The starting design was a 70-residue minibinder modelled against a peptidase S26 domain-containing protein from Leotiomycetes, which it engaged mainly through three strands and a helix.

Target sequence: MSSRFARLPGRVFNRYYGHPTHLLAATLKTFFLAHVIWEYGYEISPTAGASMMPTFEVIGDYVISSKHYRRGRDIKVGDMVTFRSVTEPGERVIKRVIGLEGDYVLRDTPGSGSDKMIQVPQGHCWVTGDNLDASLDSRIWGPMPMGLIKGKLIAKVLPWSERKWLDNGLQRPELD

Starting binder sequence: GILIFPVGDYLVRLIIIDDNRNGVIIRPLNPADIGADDPAIRARNQRDTDAIIRRVVREFFAAREAARRQ

This is the structural model for those sequences.
Amino acid sequence: MSSRFARLPGRVFNRYYGHPTHLLAATLKTFFLAHVIWEYGYEISPTAGASMMPTFEVIGDYVISSKHYRRGRDIKVGDMVTFRSVTEPGERVIKRVIGLEGDYVLRDTPGSGSDKMIQVPQGHCWVTGDNLDASLDSRIWGPMPMGLIKGKLIAKVLPWSERKWLDNGLQRPELD
Amino acid sequence: GILIFPVGDYLVRLIIIDDNRNGVIIRPLNPADIGADDPAIRARNQRDTDAIIRRVVREFFAAREAARRQ
């Protein structure tokens, strides 16, 4: 009586014939890879304006943003985000996240003589430009809904000689 | 960069861009105090954060102004 292994040709002899099995696996891998890339899509775009100086020049900088962070997903304090302008419909702007829901943030420009704190409402964040004197941001129009966020800036790529990853500059807590 | 340090029951974050202090964030250390529905807790958090920021802003901006004039 022959064993069931001997009567099932292909398991021992690689019955997938090599090509069909490898082709199927490669197709599935390509599909999953394409799906992942599409979900975490990236966008390159120019920056303009004085509101993020000195981090970005008024003109001439190009950045890569990640759509993974859209609608505020995984956003942390210090991240730079793109979002739909709250004052000029159809425009996108870049600002830095200063505070997240539940944080107490300065309502006004630091050092302006006003020391009023405001708690960021749920579903919102507080954003400012890096150039406080030239930025129309949450200090003017209030907390920003997280749903307006289109992505997080992750890299500066042009000018090519100045290419670098963009991080939020986290530092360790000081212990007194 | 971001400088982080505790003050009392709160965590303070200073956001510094090119040696300028662009923002101050204060958050309760106890997660249960964040977004609490208790009016007494919210009022305490508001008073405490206002007191902390007056000290922090005055100390850091005064020190920066003195250093800039050196």
């Amino acid at each position: 009586m022959s064993s069931r292994f001997a009567r099932l040709p292909g398991r021992v002899f690689n019955r997938y014939y090599g090509h069909p099995t490898h082709l199927l696996a490669a197709t599935l891998k390509t599909f999953f890879l394409a799906h992942v890339i599409w979900e975490y899509g990236y966008e390159i775009s120019p920056t303009a304006g004085a509101s993020m100086m000195p981090t970005f020049e008024v003109i001439g900088d190009y950045v890569i943003s990640s759509k993974h962070y859209r609608r505020g997903r995984d956003i942390k304090v210090g991240d730079m985000v793109t979002f739909r302008s709250v004052t000029e419909p159809g425009e996108r702007v870049i600002k830095r996240v200063i505070g997240l829901e539940g944080d107490y943030v300065l309502r006004d420009t630091p050092g302006s003589g006003s020391d009023k704190m405001i708690q960021v409402p749920q579903g919102h964040c507080w954003v400012t430009g890096d150039n406080l004197d030239a930025s129309l941001d949450s200090r003017i129009w209030g907390p920003m809904p997280m749903g307006l966020i289109k992505g997080k800036l992750i890299a500066k790529v042009l000018p090519w000689s100045e290419r670098k990853w963009l991080d939020n500059g986290l530092q360790r807590p000081e212990l007194d | 960069g971001i400088l982080i340090f505790p003050v009392g029951d709160y965590l303070v974050r200073l956001i510094i861009i090119d040696d300028n202090r662009n923002g101050v964030i204060i958050r309760p250390l106890n997660p249960a105090d964040i977004g609490a529905d208790d009016p007494a807790i919210r009022a305490r958090n508001q008073r405490d954060t206002d007191a902390i920021i007056r000290r922090v802003v005055r100390e850091f901006f005064a020190a920066r102004e003195a250093a800039r004039r050196q």

Residues below belong to the binder unless identified as the target's. The third strand paired with a target strand through backbone hydrogen bonding between Ile26 and target Tyr104, and Arg27 formed a salt bridge with target Asp103. In the first strand, the backbone of Ile2 bonded to that of target Gly169 and Gln171. The helix lay across target Tyr104, Leu106 and Met117, with Phe61 reaching the target loop at Pro110 and Gly111. All structures were modelled, so every effect on binding is a prediction rather than a measurement. Each mutant was made from and compared with the reference, the best design up to that point.

Mutant 1 combined p.Phe5Val, p.Arg21His and p.Ile53Leu, and its predicted affinity was about that of the starting design. In the helix, Leu53 met the same target residues as isoleucine had (Leu106, Asp115 and Met117), as might be expected of an equally sized aliphatic side chain. Val5 gave up a marginal contact with target Pro173, His21 only grazed target Pro110 and Leu132, and Phe61 left target Gly111. The changes were not kept.

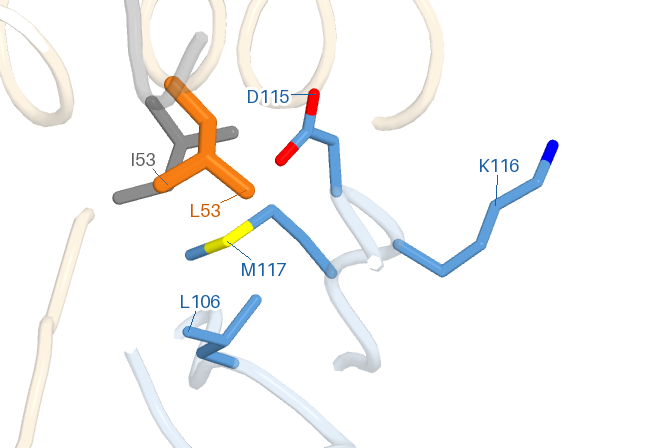
The p.Ile53Leu change, with the old side chain in gray, the new one in orange and target Leu106, Asp115, Lys116 and Met117 in blue. These views use one predicted model apiece and draw its polar contacts as dashes; the text counts only contacts that most of the models share.

Mutant 2, p.Asp18Tyr, was predicted to bind worse and was set aside. Asp18 had rested against target Pro54 from a binder loop. The mutant could not be placed reliably on the target, so its contacts offered no explanation.

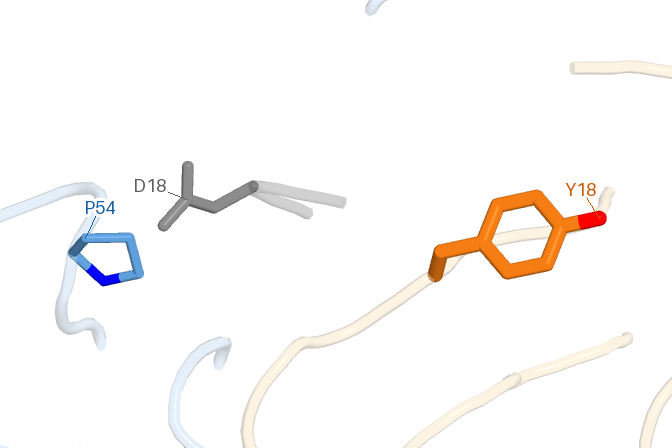
The p.Asp18Tyr change near target Pro54, with the mutant laid onto the reference pose.

Mutant 3, p.Arg21Leu, was predicted to bind far better and became the reference. Arg21, in the third strand, had scarcely reached target Pro110, whereas leucine settled against it. A proline ring presents a nonpolar surface, which probably suited a compact hydrocarbon side chain better than charged arginine or the polar histidine of mutant 1.

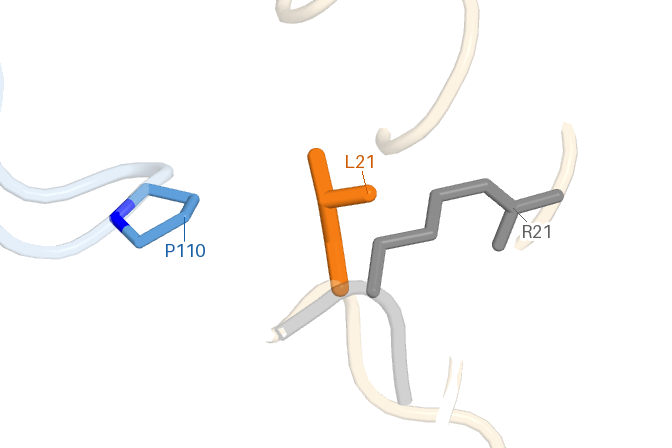
The p.Arg21Leu change beside target Pro110.

In mutant 4, p.Ile26Lys lowered predicted affinity. Lys26 preserved the backbone pairing with target Tyr104 and the contact with target Met117, and also leaned on that tyrosine. The helix, however, lost the contacts of Asn45 and Thr49 with target Tyr104 and the hydrogen bond from Gln46 to the backbone of target Met117. A long, charged side chain in this largely nonpolar spot may have displaced the helix, at a cost that a new salt bridge from Arg54 to target Asp115 did not repay. Ile26 was retained.

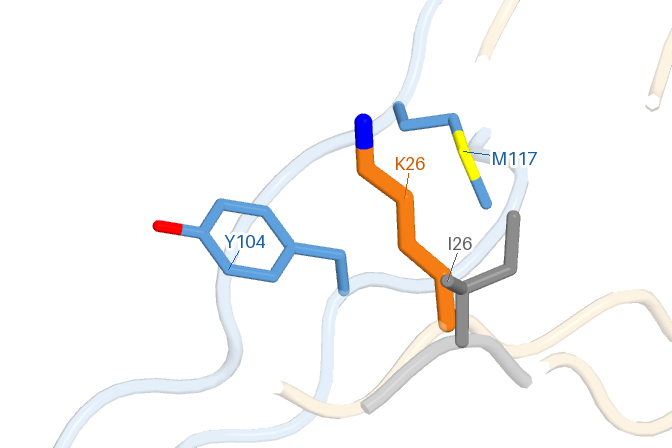
The p.Ile26Lys change with target Tyr104 and Met117.

Predicted affinity was also lower for mutant 5, p.Asn22Tyr. Like asparagine, the tyrosine in the third strand hydrogen-bonded to the backbone of target Asp130 and touched target Leu132, and it also pressed against that aspartate. Nearby, Ile17 lost target Arg96 and Asp130, and Asp18 lost target Pro54, suggesting that the ring crowded its neighbours off the surface. The reference stood.

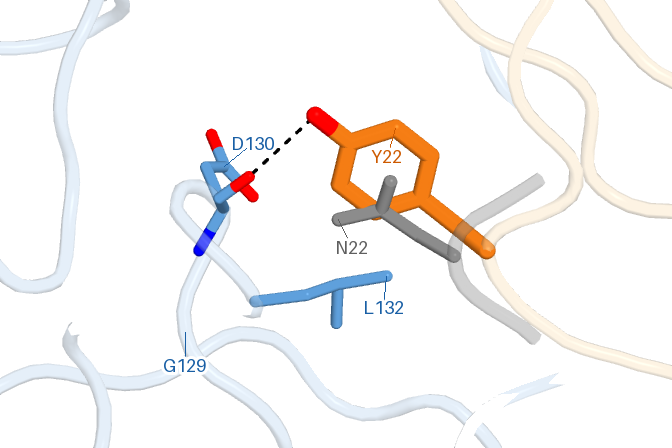
The p.Asn22Tyr change with target Gly129, Asp130 and Leu132.

Mutant 6 carried p.Ile17Leu, p.Ile26Val and p.Asn45Gln and was predicted to bind about as well as the reference, which it did not replace. Leu17 still touched target Arg96 and Asp130, while Gln45 added a hydrogen bond to target Tyr104. Val26 kept both the strand pairing and the contact with target Met117, consistent with a position that accepted a branched, nonpolar residue more readily than lysine.

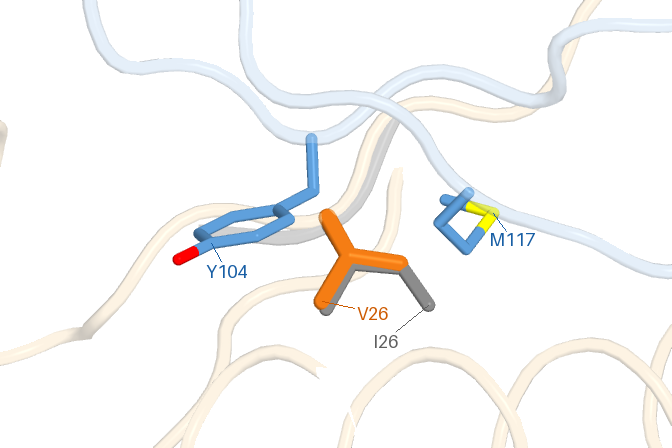
The p.Ile26Val change with target Tyr104 and Met117.

With p.Ile25Ser, mutant 7 had a higher predicted affinity and became the reference. Ile25 had lain against target Ile98 and Asp103 from the third strand, and serine replaced these contacts with a hydrogen bond to the backbone of target Ile98. Ile2 also gained contacts with target Val77, Gly78 and Asn168. The small hydroxyl side chain may have satisfied a backbone group that isoleucine could not, while letting the first strand sit closer.

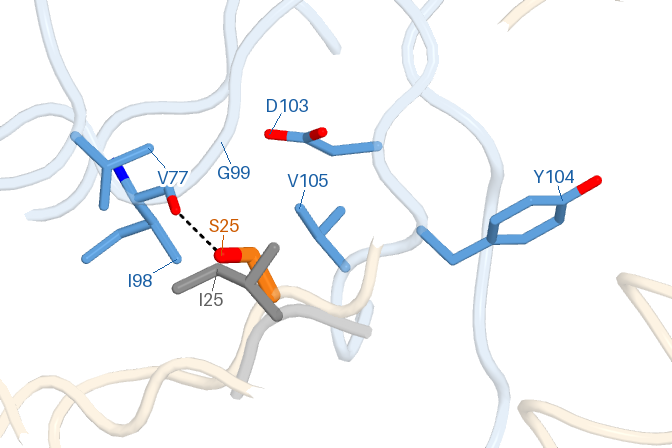
The p.Ile25Ser change among target Val77, Ile98, Gly99, Asp103, Tyr104 and Val105.

Mutant 8, comprising p.Ile4Thr, p.Asn22Met and p.Thr49Met, was predicted to bind worse and was not carried forward. Thr4 lacked the nonpolar contact that isoleucine had made with target Leu170. Met22 stayed against target Asp130 and Leu132 but lost asparagine's hydrogen bonds to the target backbone at Gly129 and Asp130. Met49 reached target Met117 as well as Tyr104, while Asp50 lost its bond to the backbone of that target methionine. New hydrogen bonds from Ser25 and Ile34 apparently did not compensate, though no single change could be blamed.

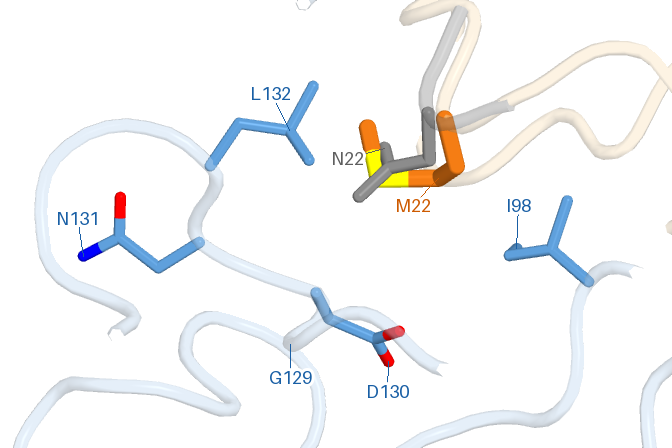
The p.Asn22Met change with target Ile98, Gly129, Asp130, Asn131 and Leu132.

In mutant 9, p.Ile15His left predicted affinity essentially unchanged. Ile15, in the second strand, had touched target Val77 and Ile98; histidine kept only the latter and hydrogen-bonded to its backbone. Ser25 gained contact with target Ile98, but the first strand lost contacts with target Gly78, Asn168 and Gln171. Gains and losses seemed to cancel, and the reference remained mutant 7.

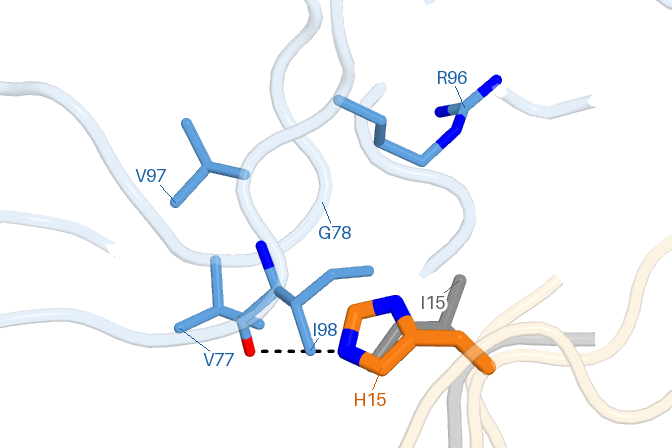
The p.Ile15His change with target Val77, Gly78, Arg96, Val97 and Ile98.

Mutant 10, p.Asn45Gln alone, was likewise predicted to bind about equally well and was not kept. The longer amide stayed against target Tyr104 and added a hydrogen bond to it, while Ile2 lost target Gly78 and Arg54 lost target Asp115. The new bond may have been worth little because both partners could otherwise bond to water.

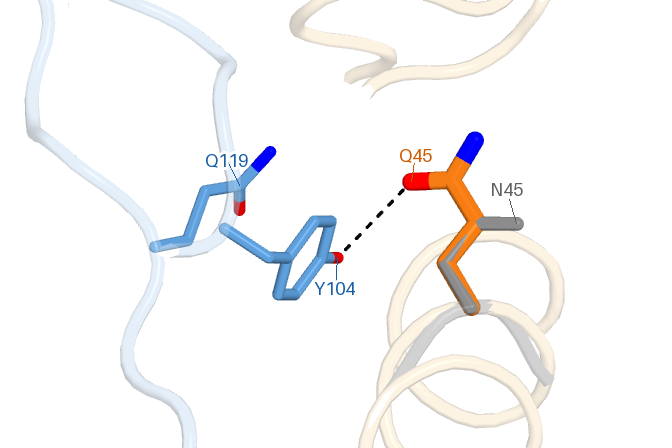
The p.Asn45Gln change with target Tyr104 and Gln119.

For mutant 11, with p.Ile2Leu, p.Ile4Phe and p.Thr49Trp, predicted affinity was far lower. Ile2 had touched target Val77, Gly78, Asn168 and Gly169 and paired with the target backbone at Gly169 and Gln171; Leu2 did none of this and met only target Leu170. Phe4 and Trp49 kept their predecessors' partners, target Leu170 and Tyr104 respectively, while Ile15 and Asn22 each lost part of their hold. Unpairing of the first strand was a plausible cause, but either new aromatic ring could have contributed as much as the leucine. All three changes were dropped.

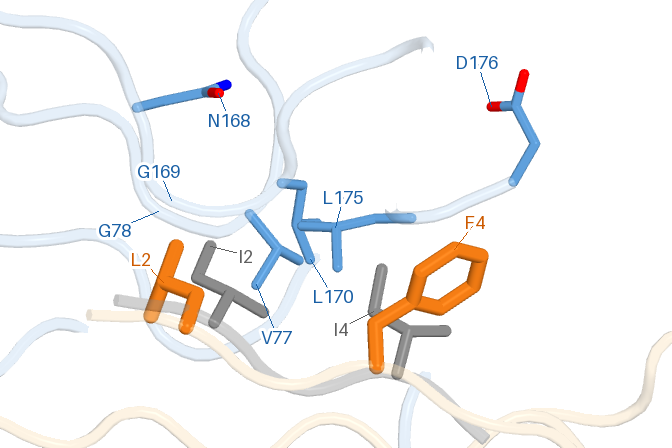
The p.Ile2Leu and p.Ile4Phe changes with target residues including Val77, Gly78, Asn168, Gly169 and Leu170.

Mutant 12, with p.Ile4Pro, p.Ile15His and p.Ile53Ala, was predicted to bind better and became the reference. Pro4 maintained the contact with target Leu170, which Ile2 now also reached while leaving target Gly78 and Asn168. His15 again bonded to the backbone of target Ile98. Ala53 kept target Met117 but gave up target Leu106 and Asp115, and Val57 took up the aspartate. Because p.Ile15His alone had been neutral, the gain probably required at least one of the other changes. Proline may have stiffened the first strand, or alanine may have let the helix settle, but neither was tested alone.

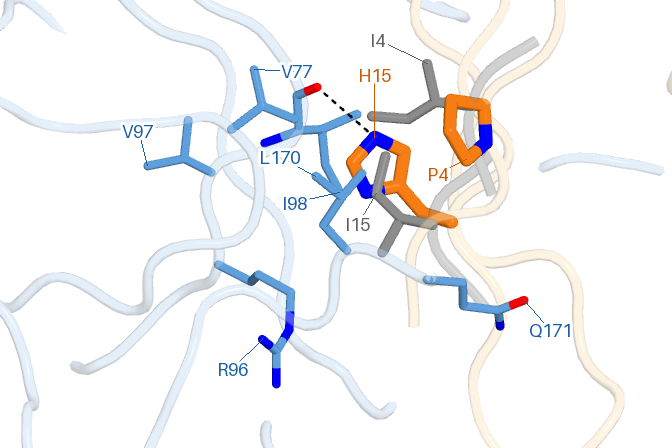
The p.Ile15His and p.Ile4Pro changes with target Val77, Arg96, Val97, Ile98, Leu170 and Gln171.

Mutant 13, p.Ile34Leu, showed no clear shift in predicted affinity, and Ile34 stayed. Either side chain covered target Gly102 from this binder loop. The mutant lacked the hydrogen bonds from the backbone of residue 34 to target Gln119 and from Arg27 to the backbone of target Glu101, suggesting that neither contributed much.

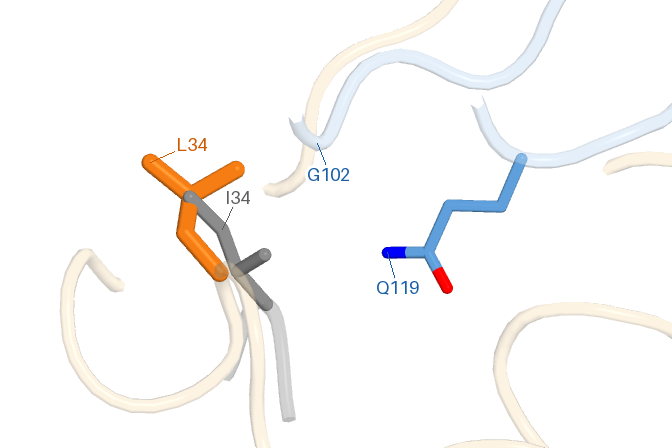
The p.Ile34Leu change with target Gly102 and Gln119.

Mutant 14 placed p.Asn45Gln in the newer reference, and predicted affinity was once more about the same. Glutamine again hydrogen-bonded to target Tyr104, while Arg27 lost its bond to target Glu101. The added bond thus brought no evident benefit in this background either, and Asn45 remained.

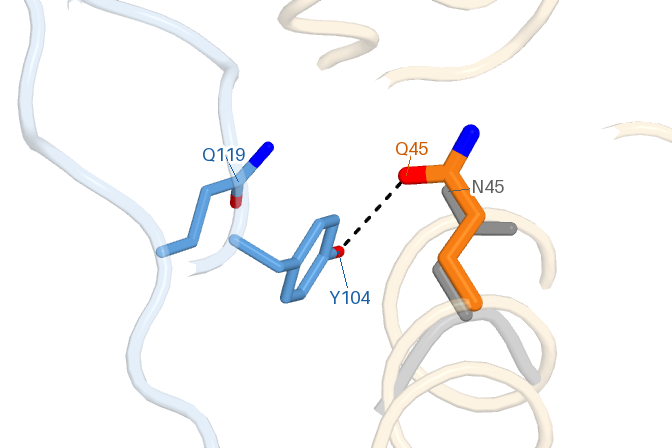
The p.Asn45Gln change beside target Tyr104 and Gln119.

Together, p.Arg13Pro, p.Leu21Met and p.Asn45Ser gave mutant 15 a lower predicted affinity. Met21 and Ser45 still touched target Pro110 and Tyr104, respectively. Arg13 had only brushed target Val77 and Asp103, whereas Pro13 met target Leu170; meanwhile, Ile2 lost target Val77 and both its contact and its backbone bond with target Gly169. Proline lacks a backbone amide hydrogen and, placed in the second strand, may have disturbed the first, although the other changes could not be excluded as causes. None was kept.

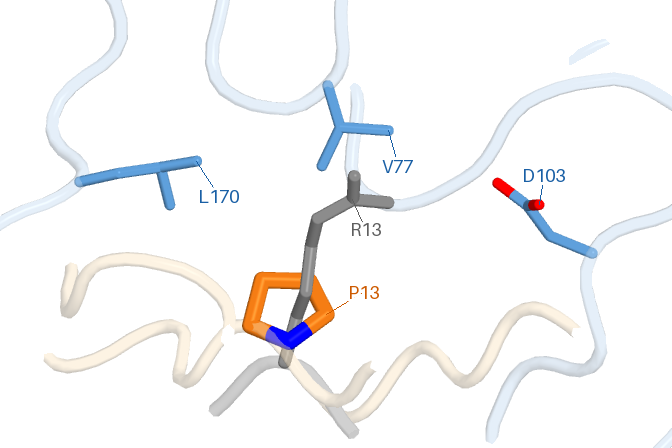
The p.Arg13Pro change with target Val77, Asp103 and Leu170.

Mutant 16 combined p.Ile17Leu, p.Asn22Asp and p.Asn45Gln and was predicted to bind much like the reference, which stayed in place. Leu17 preserved the contacts with target Pro54 and Asp130, and Gln45 bonded to target Tyr104. Asp22 lost the hydrogen bond to target Asp130 and the contact with target Leu132, and brought its negative charge close to that target aspartate. The contacts did not explain why this carried no net cost. Set beside the tyrosine and methionine mutants, the result hinted that size mattered more at position 22 than the hydrogen bond did.

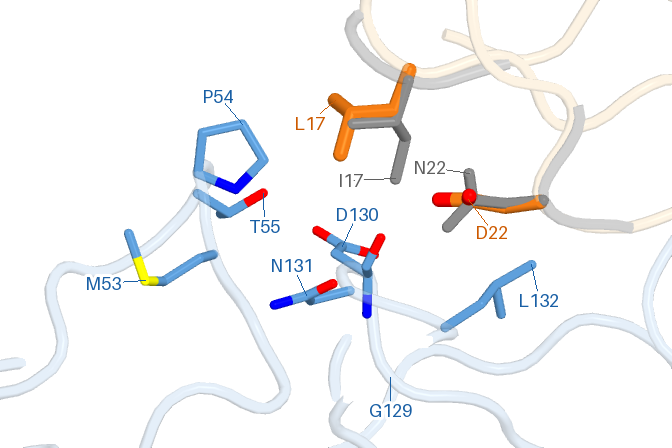
The p.Asn22Asp and p.Ile17Leu changes with target residues including Pro54, Gly129, Asp130 and Leu132.

The best design overall was mutant 12, which carried p.Ile4Pro, p.Ile15His, p.Arg21Leu, p.Ile25Ser and p.Ile53Ala. It was predicted to bind far better than the starting design, and its interface was modelled with confidence.

Final binder sequence: GILPFPVGDYLVRLHIIDDNLNGVSIRPLNPADIGADDPAIRARNQRDTDAIARRVVREFFAAREAARRQ

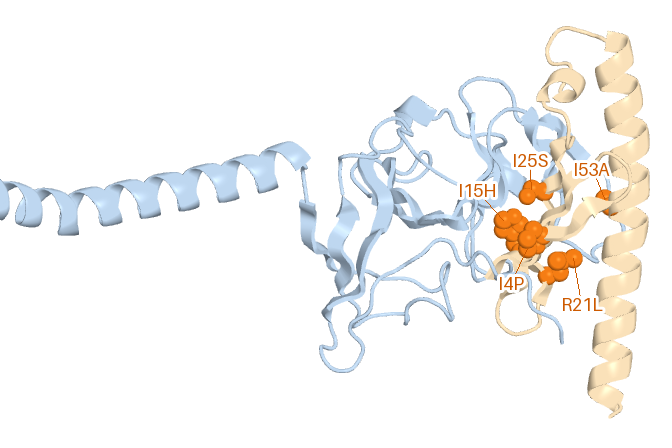
The whole final complex, with the target in pale blue, the binder in pale orange and the side chains that differ from the start as orange spheres.

Overall, the predictions favored a binder whose third strand paired with the target backbone at Tyr104 and Leu106, and whose first strand paired with it at Gly169 and Gln171. The clearest side-chain preferences were for leucine at position 21 against target Pro110, a small hydrogen-bonding residue at 25 beside the backbone of target Ile98, and a branched nonpolar residue at 26 against target Met117. Ile2 held the first-strand pairing, while Pro4, His15 and Ala53 were favored only as a set. The helix covered target Tyr104 and Met117, and salt bridges joined Arg27 to target Asp103 and Asp50 to target Lys116, although neither of those binder residues was varied. Conservative exchanges at 17, 34 and 45 made little difference.

The predictions disfavored lysine at 26 and tyrosine at 18 or 22, with a compact residue appearing to suit 22 best. Less certainly, because the evidence came from combined changes, they also argued against large side chains at 49, proline at 13, and changes at 2 or 4 that loosened the first strand from the target loop around Leu170.